# Redesigning an antibody Fv against a CRM domain-containing protein

The target was a CRM domain-containing protein from a Gammaproteobacteria bacterium.

Target sequence: MFKKNAQKKYLRKLGHKLKPVVFIGNSGLSESVLKELFSTINHHELIKIKIKASNRIIRDQIIDEICKKTATQLVTQIGGIALIYKKNPETPKIKLPK

Starting Fv, with heavy (HC) and light (LC) chains each numbered sequentially: VH: QVQLQQSDAELVKPGASVKISCKASGYAFTGFQMHWAKQKPEQGLEWIGYIQPSDGETKYNEKFKGKATLTADKSSSTAYMQLNSLTSEDSAVYFCKREGFDHWGQGTTLTVSS VL: DIQMTQSPASLSVSVGETVTITCRASENINNLLAWYQQKQGKSPQLLVYAASNLEDGVPSRFSGSGSGTQYSLKINSLQSEDFGSYYCQHYNYYLTTFGGGTRLEIK

Predicted complex (target, then binder):
Amino acid sequence: MFKKNAQKKYLRKLGHKLKPVVFIGNSGLSESVLKELFSTINHHELIKIKIKASNRIIRDQIIDEICKKTATQLVTQIGGIALIYKKNPETPKIKLPK
Amino acid sequence: QVQLQQSDAELVKPGASVKISCKASGYAFTGFQMHWAKQKPEQGLEWIGYIQPSDGETKYNEKFKGKATLTADKSSSTAYMQLNSLTSEDSAVYFCKREGFDHWGQGTTLTVSS
Amino acid sequence: DIQMTQSPASLSVSVGETVTITCRASENINNLLAWYQQKQGKSPQLLVYAASNLEDGVPSRFSGSGSGTQYSLKINSLQSEDFGSYYCQHYNYYLTTFGGGTRLEIK
């Protein structure tokens, strides 16, 4: 959870122009998709992902599972696109406002 | 609401095989791995393996290779675990669990008795 | 393979006491650890994920902490409904490993 609203707002602004870099399709959360998610989050800290699902309930279930499994925080969601964040404590790239 | 309904308890003889089912509802069955775990009363939980229902990919804990076989039927949203060459050491409660943390079946008790 | 060593194996305590249960991983697991409570005859229920995130609906007297190879679950002011078994779980994109469990008994 973000400790301050300012941090979430900053990340939302920073992520606004990002394009989705991980796509989750009809095959769902396979081992290969999860491996890509873990690697991509660790490299970039802030990424957009795109989820294609048959309805909103299924989509939101997948997003929730991704966030829990990758230990990421959901910054914002617009339809099937989610912006998620996790600090890399060994090689941090994004400096959050205090 | 995610639900996983497992088949009823089994009482079987040593050397037999058993097939435990786990019927899923409330989510996209092919979108998540289905995991299985073993629990003996005096021993904790042991992970057996998983199946990805979308393509049938499986992965097993080495301890259970040759003992357990995982399959899935997409048309009925049901996952199966077959246990072969049963011995008293296979007596346990077996759980199916959807990928993630919260969604467990109710457990199936297997008793192997001579 | 990653091994999870959970301690203590059992603990007998009174209502109102504070309890700490620990899990040690054989290598750094980067906070990819969950804690579960299991009541007799029931399936496990999630308490904590990602080492320190409390699951919705779990009382705030439960908390998770740790990093690297050392992780803890703390229960402040134990209630009578808290007795049962507790398990840690390491997870990643293809592996799942449980700790040996802790049986918490009310004295």

All structures and outcomes here came from computational predictions assessed at the interface, and none was measured.

## Step 1

Together, HC S54Q, HC F101D, LC E55A and LC Y94H were computed to be strongly unfavorable. In the starting design, HC F101 packed against target K68 and K69, and LC E55 formed a salt bridge with K68. HC S54 rested on target S27, and LC Y94 on E31. The variant had no reliable pose, perhaps because the two lysines lost both an aromatic cover and a charge partner.

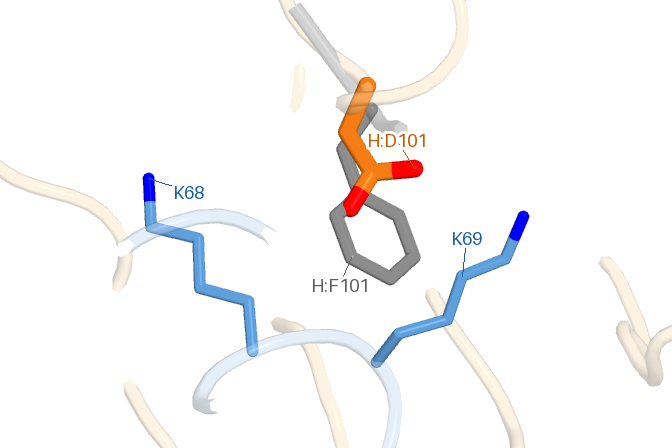
HC F101D overlaid on the earlier pose near target K68 and K69, with the old side chain gray, the new one orange and target residues blue. The close-ups each come from a single predicted structure, whose polar contacts are dashed; the description keeps to bonds found in a majority of the models.

## Step 2

HC Q52Y, HC E99L, LC Y91K and LC Y93T were also computed to be very unfavorable, leaving the binding mode uncertain. HC Q52 had only grazed the target, but HC E99 and LC Y91 had held target K69 by a salt bridge and packing. Removing the acid while adding a lysine plausibly repelled K69. Threonine also offered less reach than LC Y93, which had covered target E31, L34, K35 and F38.

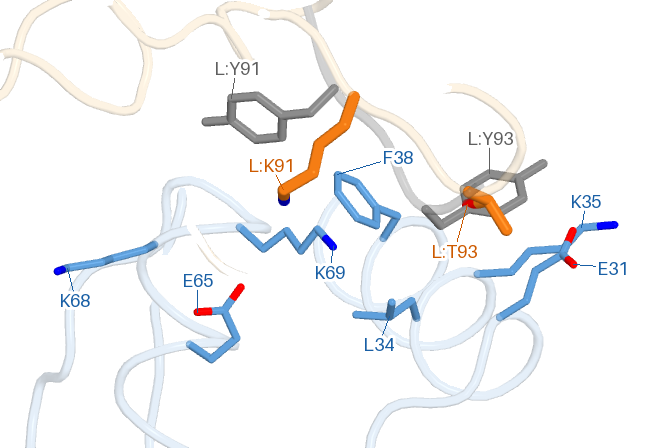
LC Y93T and Y91K overlaid on the earlier pose near target L34, F38 and K69.

## Step 3

Combining HC Q33Y, HC G100L, LC Y91V and LC Y93F was computed to be markedly unfavorable. HC Q33 had made only faint contacts, while the HC G100 backbone had hydrogen-bonded to target E65. Both LC tyrosines had packed on helical target residues. Without a dependable new pose, no single replacement could be blamed.

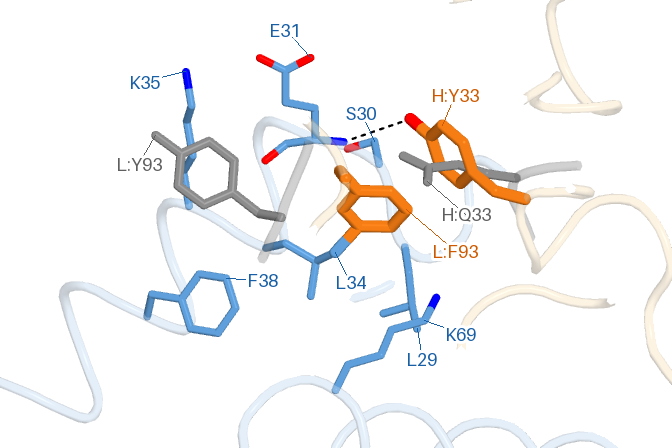
LC Y93F and HC Q33Y near target L29, E31, L34 and F38.

## Step 4

The set HC F32W, HC F101I, LC L32F and LC N92D was computed to be highly unfavorable, and its placement was unresolved. HC F32 had sat among target L29, Q61, I62 and E65, where tryptophan may have been too large. HC F101 again lost its ring. LC L32 had packed on target F38, which LC N92 merely brushed.

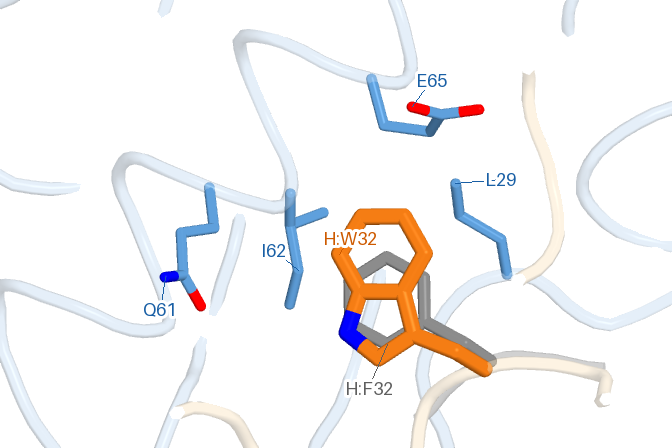
HC F32W near target L29, Q61, I62 and E65.

## Step 5

On its own, LC Y94F was computed to be unfavorable. This CDR-L3 tyrosine had packed against target E31, and removing just its hydroxyl left no trustworthy pose. A polar tip might have suited the neighboring acid in this design, but the contacts did not establish a cause.

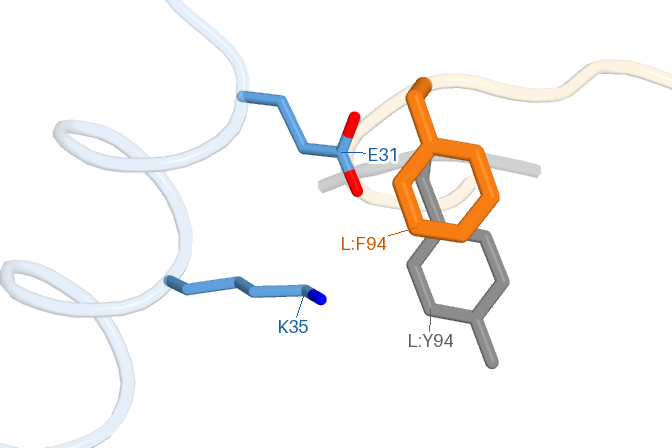
LC Y94F near target E31 and K35.

## Step 6

HC G31N, HC F32Y, HC S54Y and LC L32D were computed to be roughly neutral. The Fv, however, adopted a different pose. Formerly engaged around target S27, L29 and F38, these positions found new partners: HC N31 bonded to target K8, HC Y32 packed on L74, HC Y54 met K3 and K4, and LC D32 bonded to H16. The starting design remained the current lead.

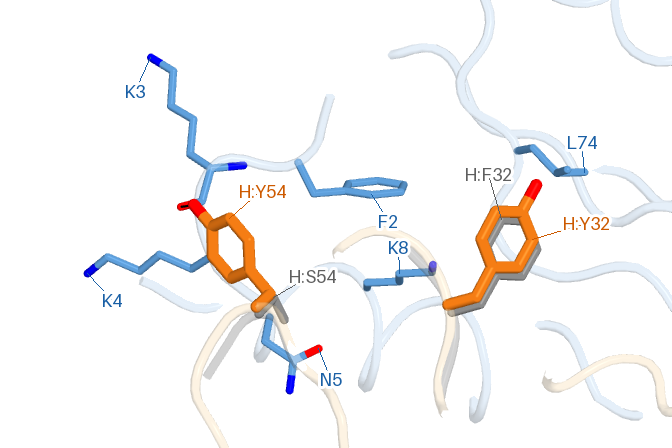
HC F32Y and S54Y near target K3, K4 and L74, with the old binder overlaid on the new pose.

## Step 7

A large unfavorable effect was computed for HC Q33W, HC E99F, HC F101E and LC Y91D. No clear pose emerged. Beyond enlarging HC position 33, this set changed three partners of target K69, removing its salt bridge and two aromatic contacts. The new acids apparently could not compensate, suggesting that opposite charge alone was insufficient.

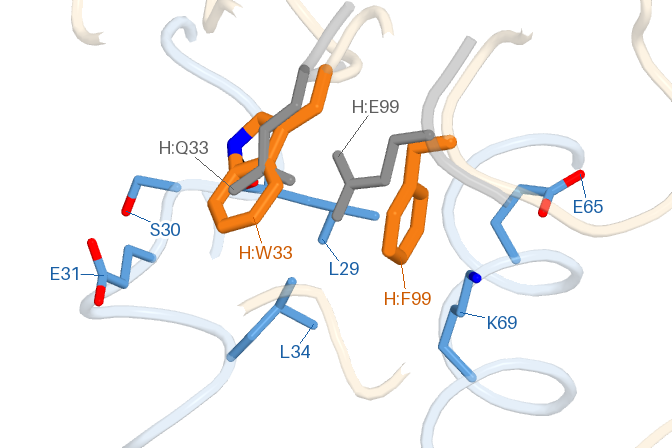
HC E99F and Q33W near target L34, E65 and K69.

## Step 8

HC F101N, LC Y49M, LC E55F and LC Y91R were computed to be sharply unfavorable. All four original residues had engaged target K68 or K69. Lysine offers a hydrocarbon stem for rings to cover and a charged tip for acids to pair with. Disrupting both kinds of contact, and adding arginine, may explain why the model could not place this Fv reliably.

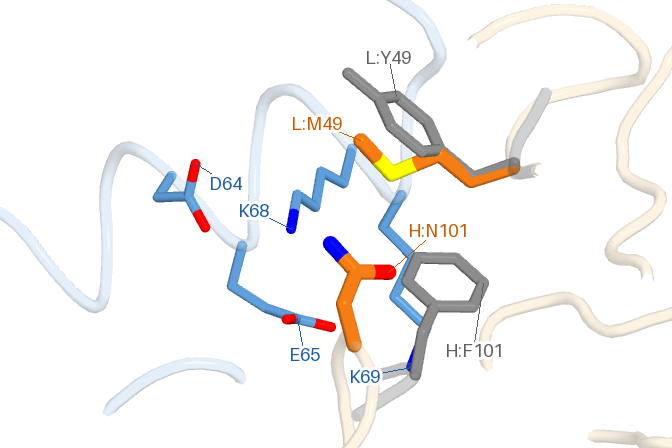
HC F101N and LC Y49M overlaid on the earlier pose near target K68 and K69.

## Step 9

The single replacement LC N28L was computed to be about neutral. Asparagine and leucine alike only skimmed target E90, so this CDR-L1 position was probably too peripheral for added hydrophobicity to matter. The current lead stayed unchanged.

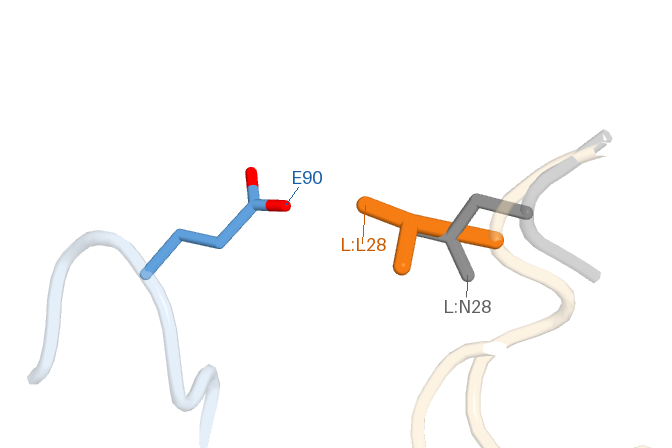
LC N28L near target E90.

## Step 10

Taken together, HC S54I, LC Y91H, LC Y93T and LC Y94F were computed to be strongly unfavorable. They replaced the serine on target S27 and three CDR-L3 tyrosines that had packed on target K69 and the helix spanning E31 to F38. Reduced aromatic coverage was a plausible cause, although the pose was too uncertain to confirm it.

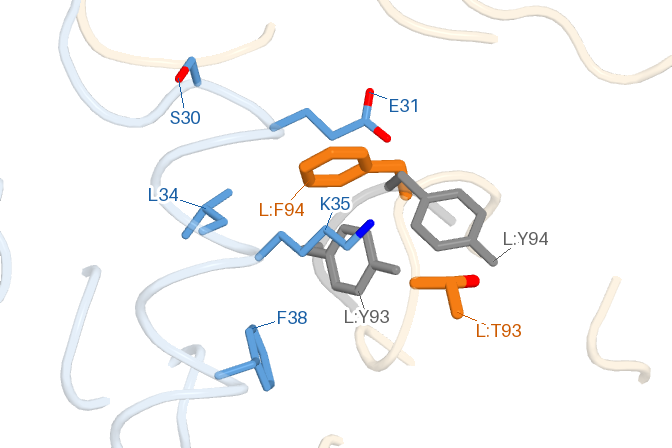
LC Y93T and Y94F overlaid on the earlier pose near target E31, L34, K35 and F38.

## Step 11

HC A28R, HC G31F, HC G100L and LC Y94F were computed to be favorable, and all four entered the current lead. HC F31 kept glycine's backbone hydrogen bond to target L29 while adding packing against N26, G28, A53, I58 and I62. Its ring seemed to fill unused space between loops and a helix. HC L100 traded a backbone bond to target E65 for packing on K69.

HC R28 and LC F94 retained their predecessors' contacts with target I58 and E31, respectively, while HC Y50 lost its bond to E31. Since LC Y94F had been unfavorable alone, the other replacements may have offset it or changed its surroundings.

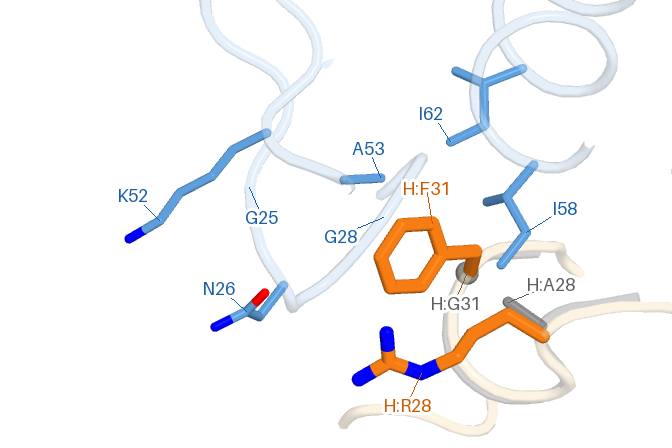
HC G31F and A28R near target N26, G28, A53, I58 and I62.

## Step 12

Against this new lead, HC Q33Y, HC E99L, LC N53I and LC Y91F were computed to be very unfavorable. HC Y33 gained packing on target S30 and L34 and a bond to the E31 backbone, while LC I53 stayed marginal. However, target K69 lost its hydrogen bond from HC Q33 and salt bridge from HC E99. LC F91 also lacked the hydroxyl to bond with the target K68 backbone. These polar losses probably outweighed the added packing.

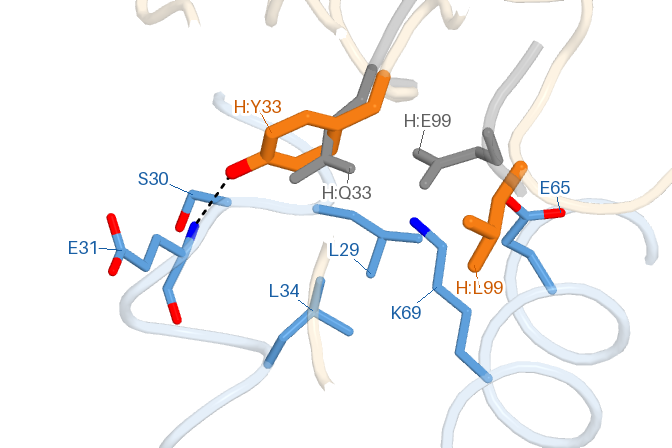
HC Q33Y and E99L near target S30, E31, L34 and K69.

## Step 13

HC E99D alone was computed to be favorable and joined the current lead. Like glutamate, aspartate formed a salt bridge with target K69 and lay close to the similarly charged E65. The gains appeared elsewhere: the backbones of HC G26 and HC L100 bonded to target Q61 and E65, respectively, and HC Q52 packed on target L29. The shorter acid may have let the loops settle closer.

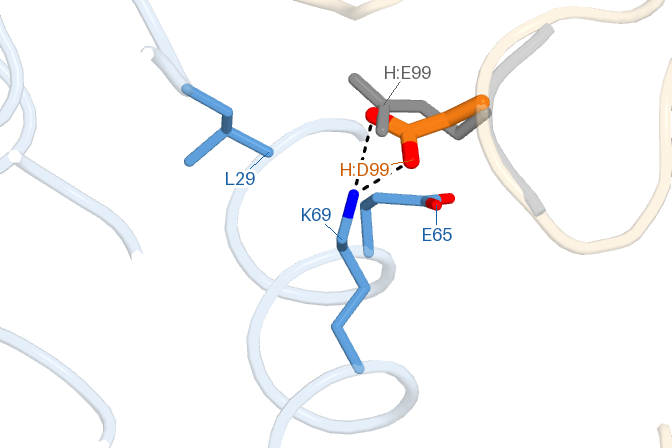
HC E99D near target L29, E65 and K69.

## Step 14

The replacements HC T30A, HC S54R, HC K59Y and LC Y93N were computed to be substantially unfavorable. HC R54 shifted a hydrogen bond from the target S27 backbone to N26, but the other three had no stable contact. That cost the HC K59 salt bridge to target E31 and the broad packing of LC Y93, which new LC F94 contacts apparently could not replace. HC F31 also lost its backbone bond to target L29.

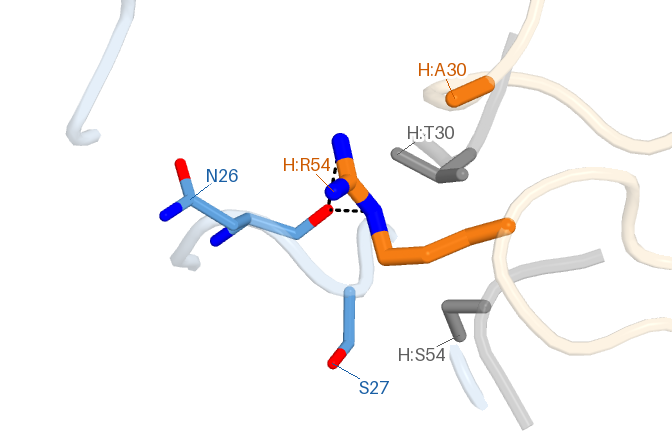
HC S54R and T30A near target N26 and S27.

## Step 15

For HC Y27R, HC F31L, LC L32H and LC Y49E, the computed effect was heavily unfavorable, with no dependable pose. HC Y27 and LC L32 had been marginal contacts. The likelier costs were losing the HC F31 ring beside target I58 and I62 and the framework ring of LC Y49 on target K68.

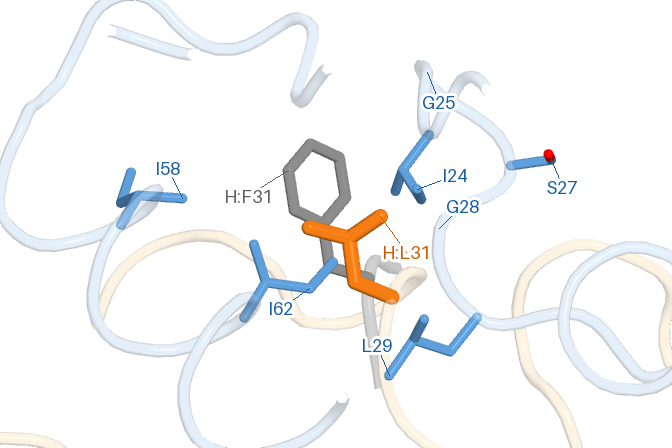
HC F31L overlaid on the earlier pose near target G28, L29, I58 and I62.

## Step 16

HC Q33Y, HC D102G, LC L32Y and LC N53L were computed to be favorable and were all carried forward. HC Y33 exchanged a hydrogen bond to target K69 for packing on L29, S30 and L34 and a bond to the E31 backbone. LC Y32 turned faint contacts into packing on target F38, T70 and A71. HC position 102 and LC position 53 made little or no contact before or after.

Further hydrogen bonds formed, although the HC K59 salt bridge to target E31 disappeared. Unlike in steps 3 and 12, HC Y33 came with both an acid at HC position 99 and an intact LC Y91, which may explain the difference.

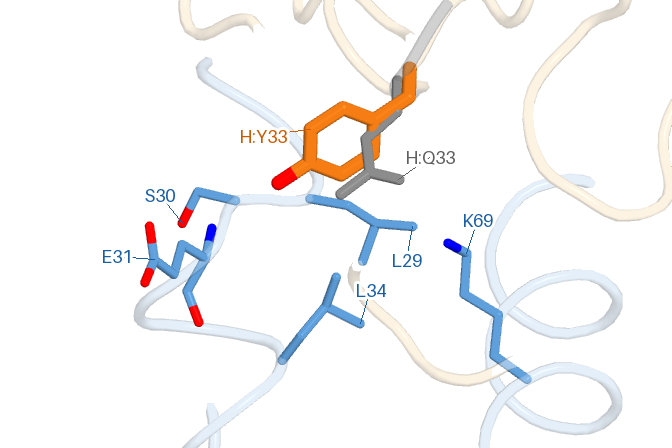
HC Q33Y near target L29, S30, E31, L34 and K69.

## Step 17

Jointly, HC R28P, HC Y33M, HC D99L and LC Y32R were computed to be strongly unfavorable. HC P28 still packed on target I58, and LC R32 traded packing on target A71 for a bond to the T70 backbone. HC M33 lost the bond to the target E31 backbone, and HC L99 lost the salt bridge to K69. Those losses probably mattered, even though HC K59 regained its salt bridge.

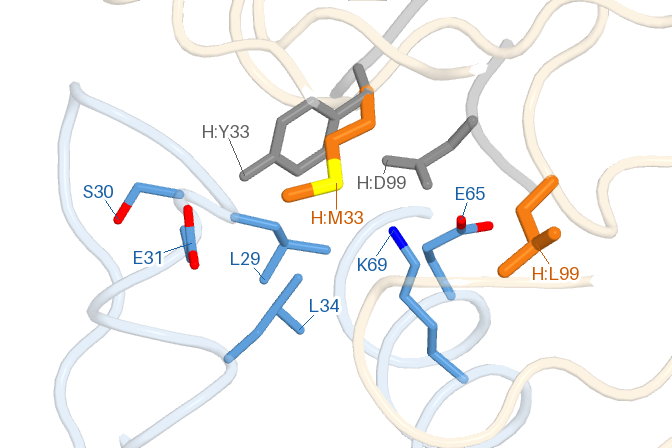
HC Y33M and D99L near target E31, L34, E65 and K69.

## What this target wants from a binder

The best design came from step 16 and was computed to be far more favorable than the start, with a confidently predicted interface. It carried HC A28R, G31F, Q33Y, E99D, G100L and D102G, plus LC L32Y, N53L and Y94F.

Final sequence: VH: QVQLQQSDAELVKPGASVKISCKASGYRFTFFYMHWAKQKPEQGLEWIGYIQPSDGETKYNEKFKGKATLTADKSSSTAYMQLNSLTSEDSAVYFCKRDLFGHWGQGTTLTVSS VL: DIQMTQSPASLSVSVGETVTITCRASENINNYLAWYQQKQGKSPQLLVYAASLLEDGVPSRFSGSGSGTQYSLKINSLQSEDFGSYYCQHYNYFLTTFGGGTRLEIK

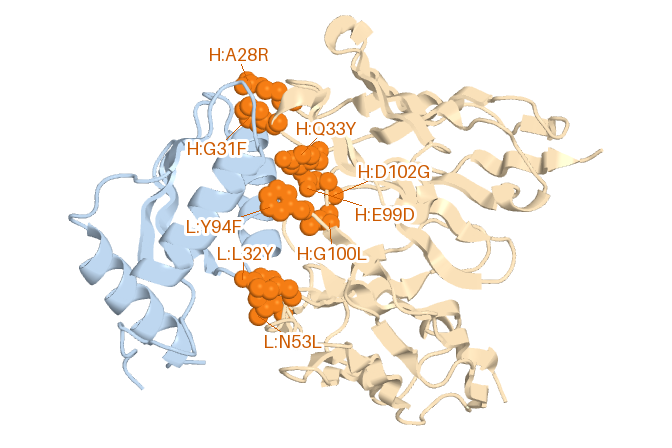
The final complex, with the target pale blue, the binder pale orange and side chains differing from the start as orange spheres.

Around target K68 and K69, the predictions favored acids combined with hydrophobic packing. HC D99 and LC E55 supplied the salt bridges, while HC L100, HC F101, LC Y49 and LC Y91 packed on the lysines. The preference for aspartate over glutamate at HC position 99 was the only gain isolated to one replacement.

Elsewhere, the predictions favored aromatic side chains: HC F31 and F32 near target I58 and I62, HC Y33 against target L29 and L34, and LC Y32 and Y93 around target F38. Tyrosine suited HC position 33 and LC position 91, where a hydroxyl could reach the target backbone.

The predictions argued against removing the acid at HC position 99 or replacing HC F101, LC Y91 or LC Y93. Every such variant was computed to be strongly unfavorable, although each also carried other replacements.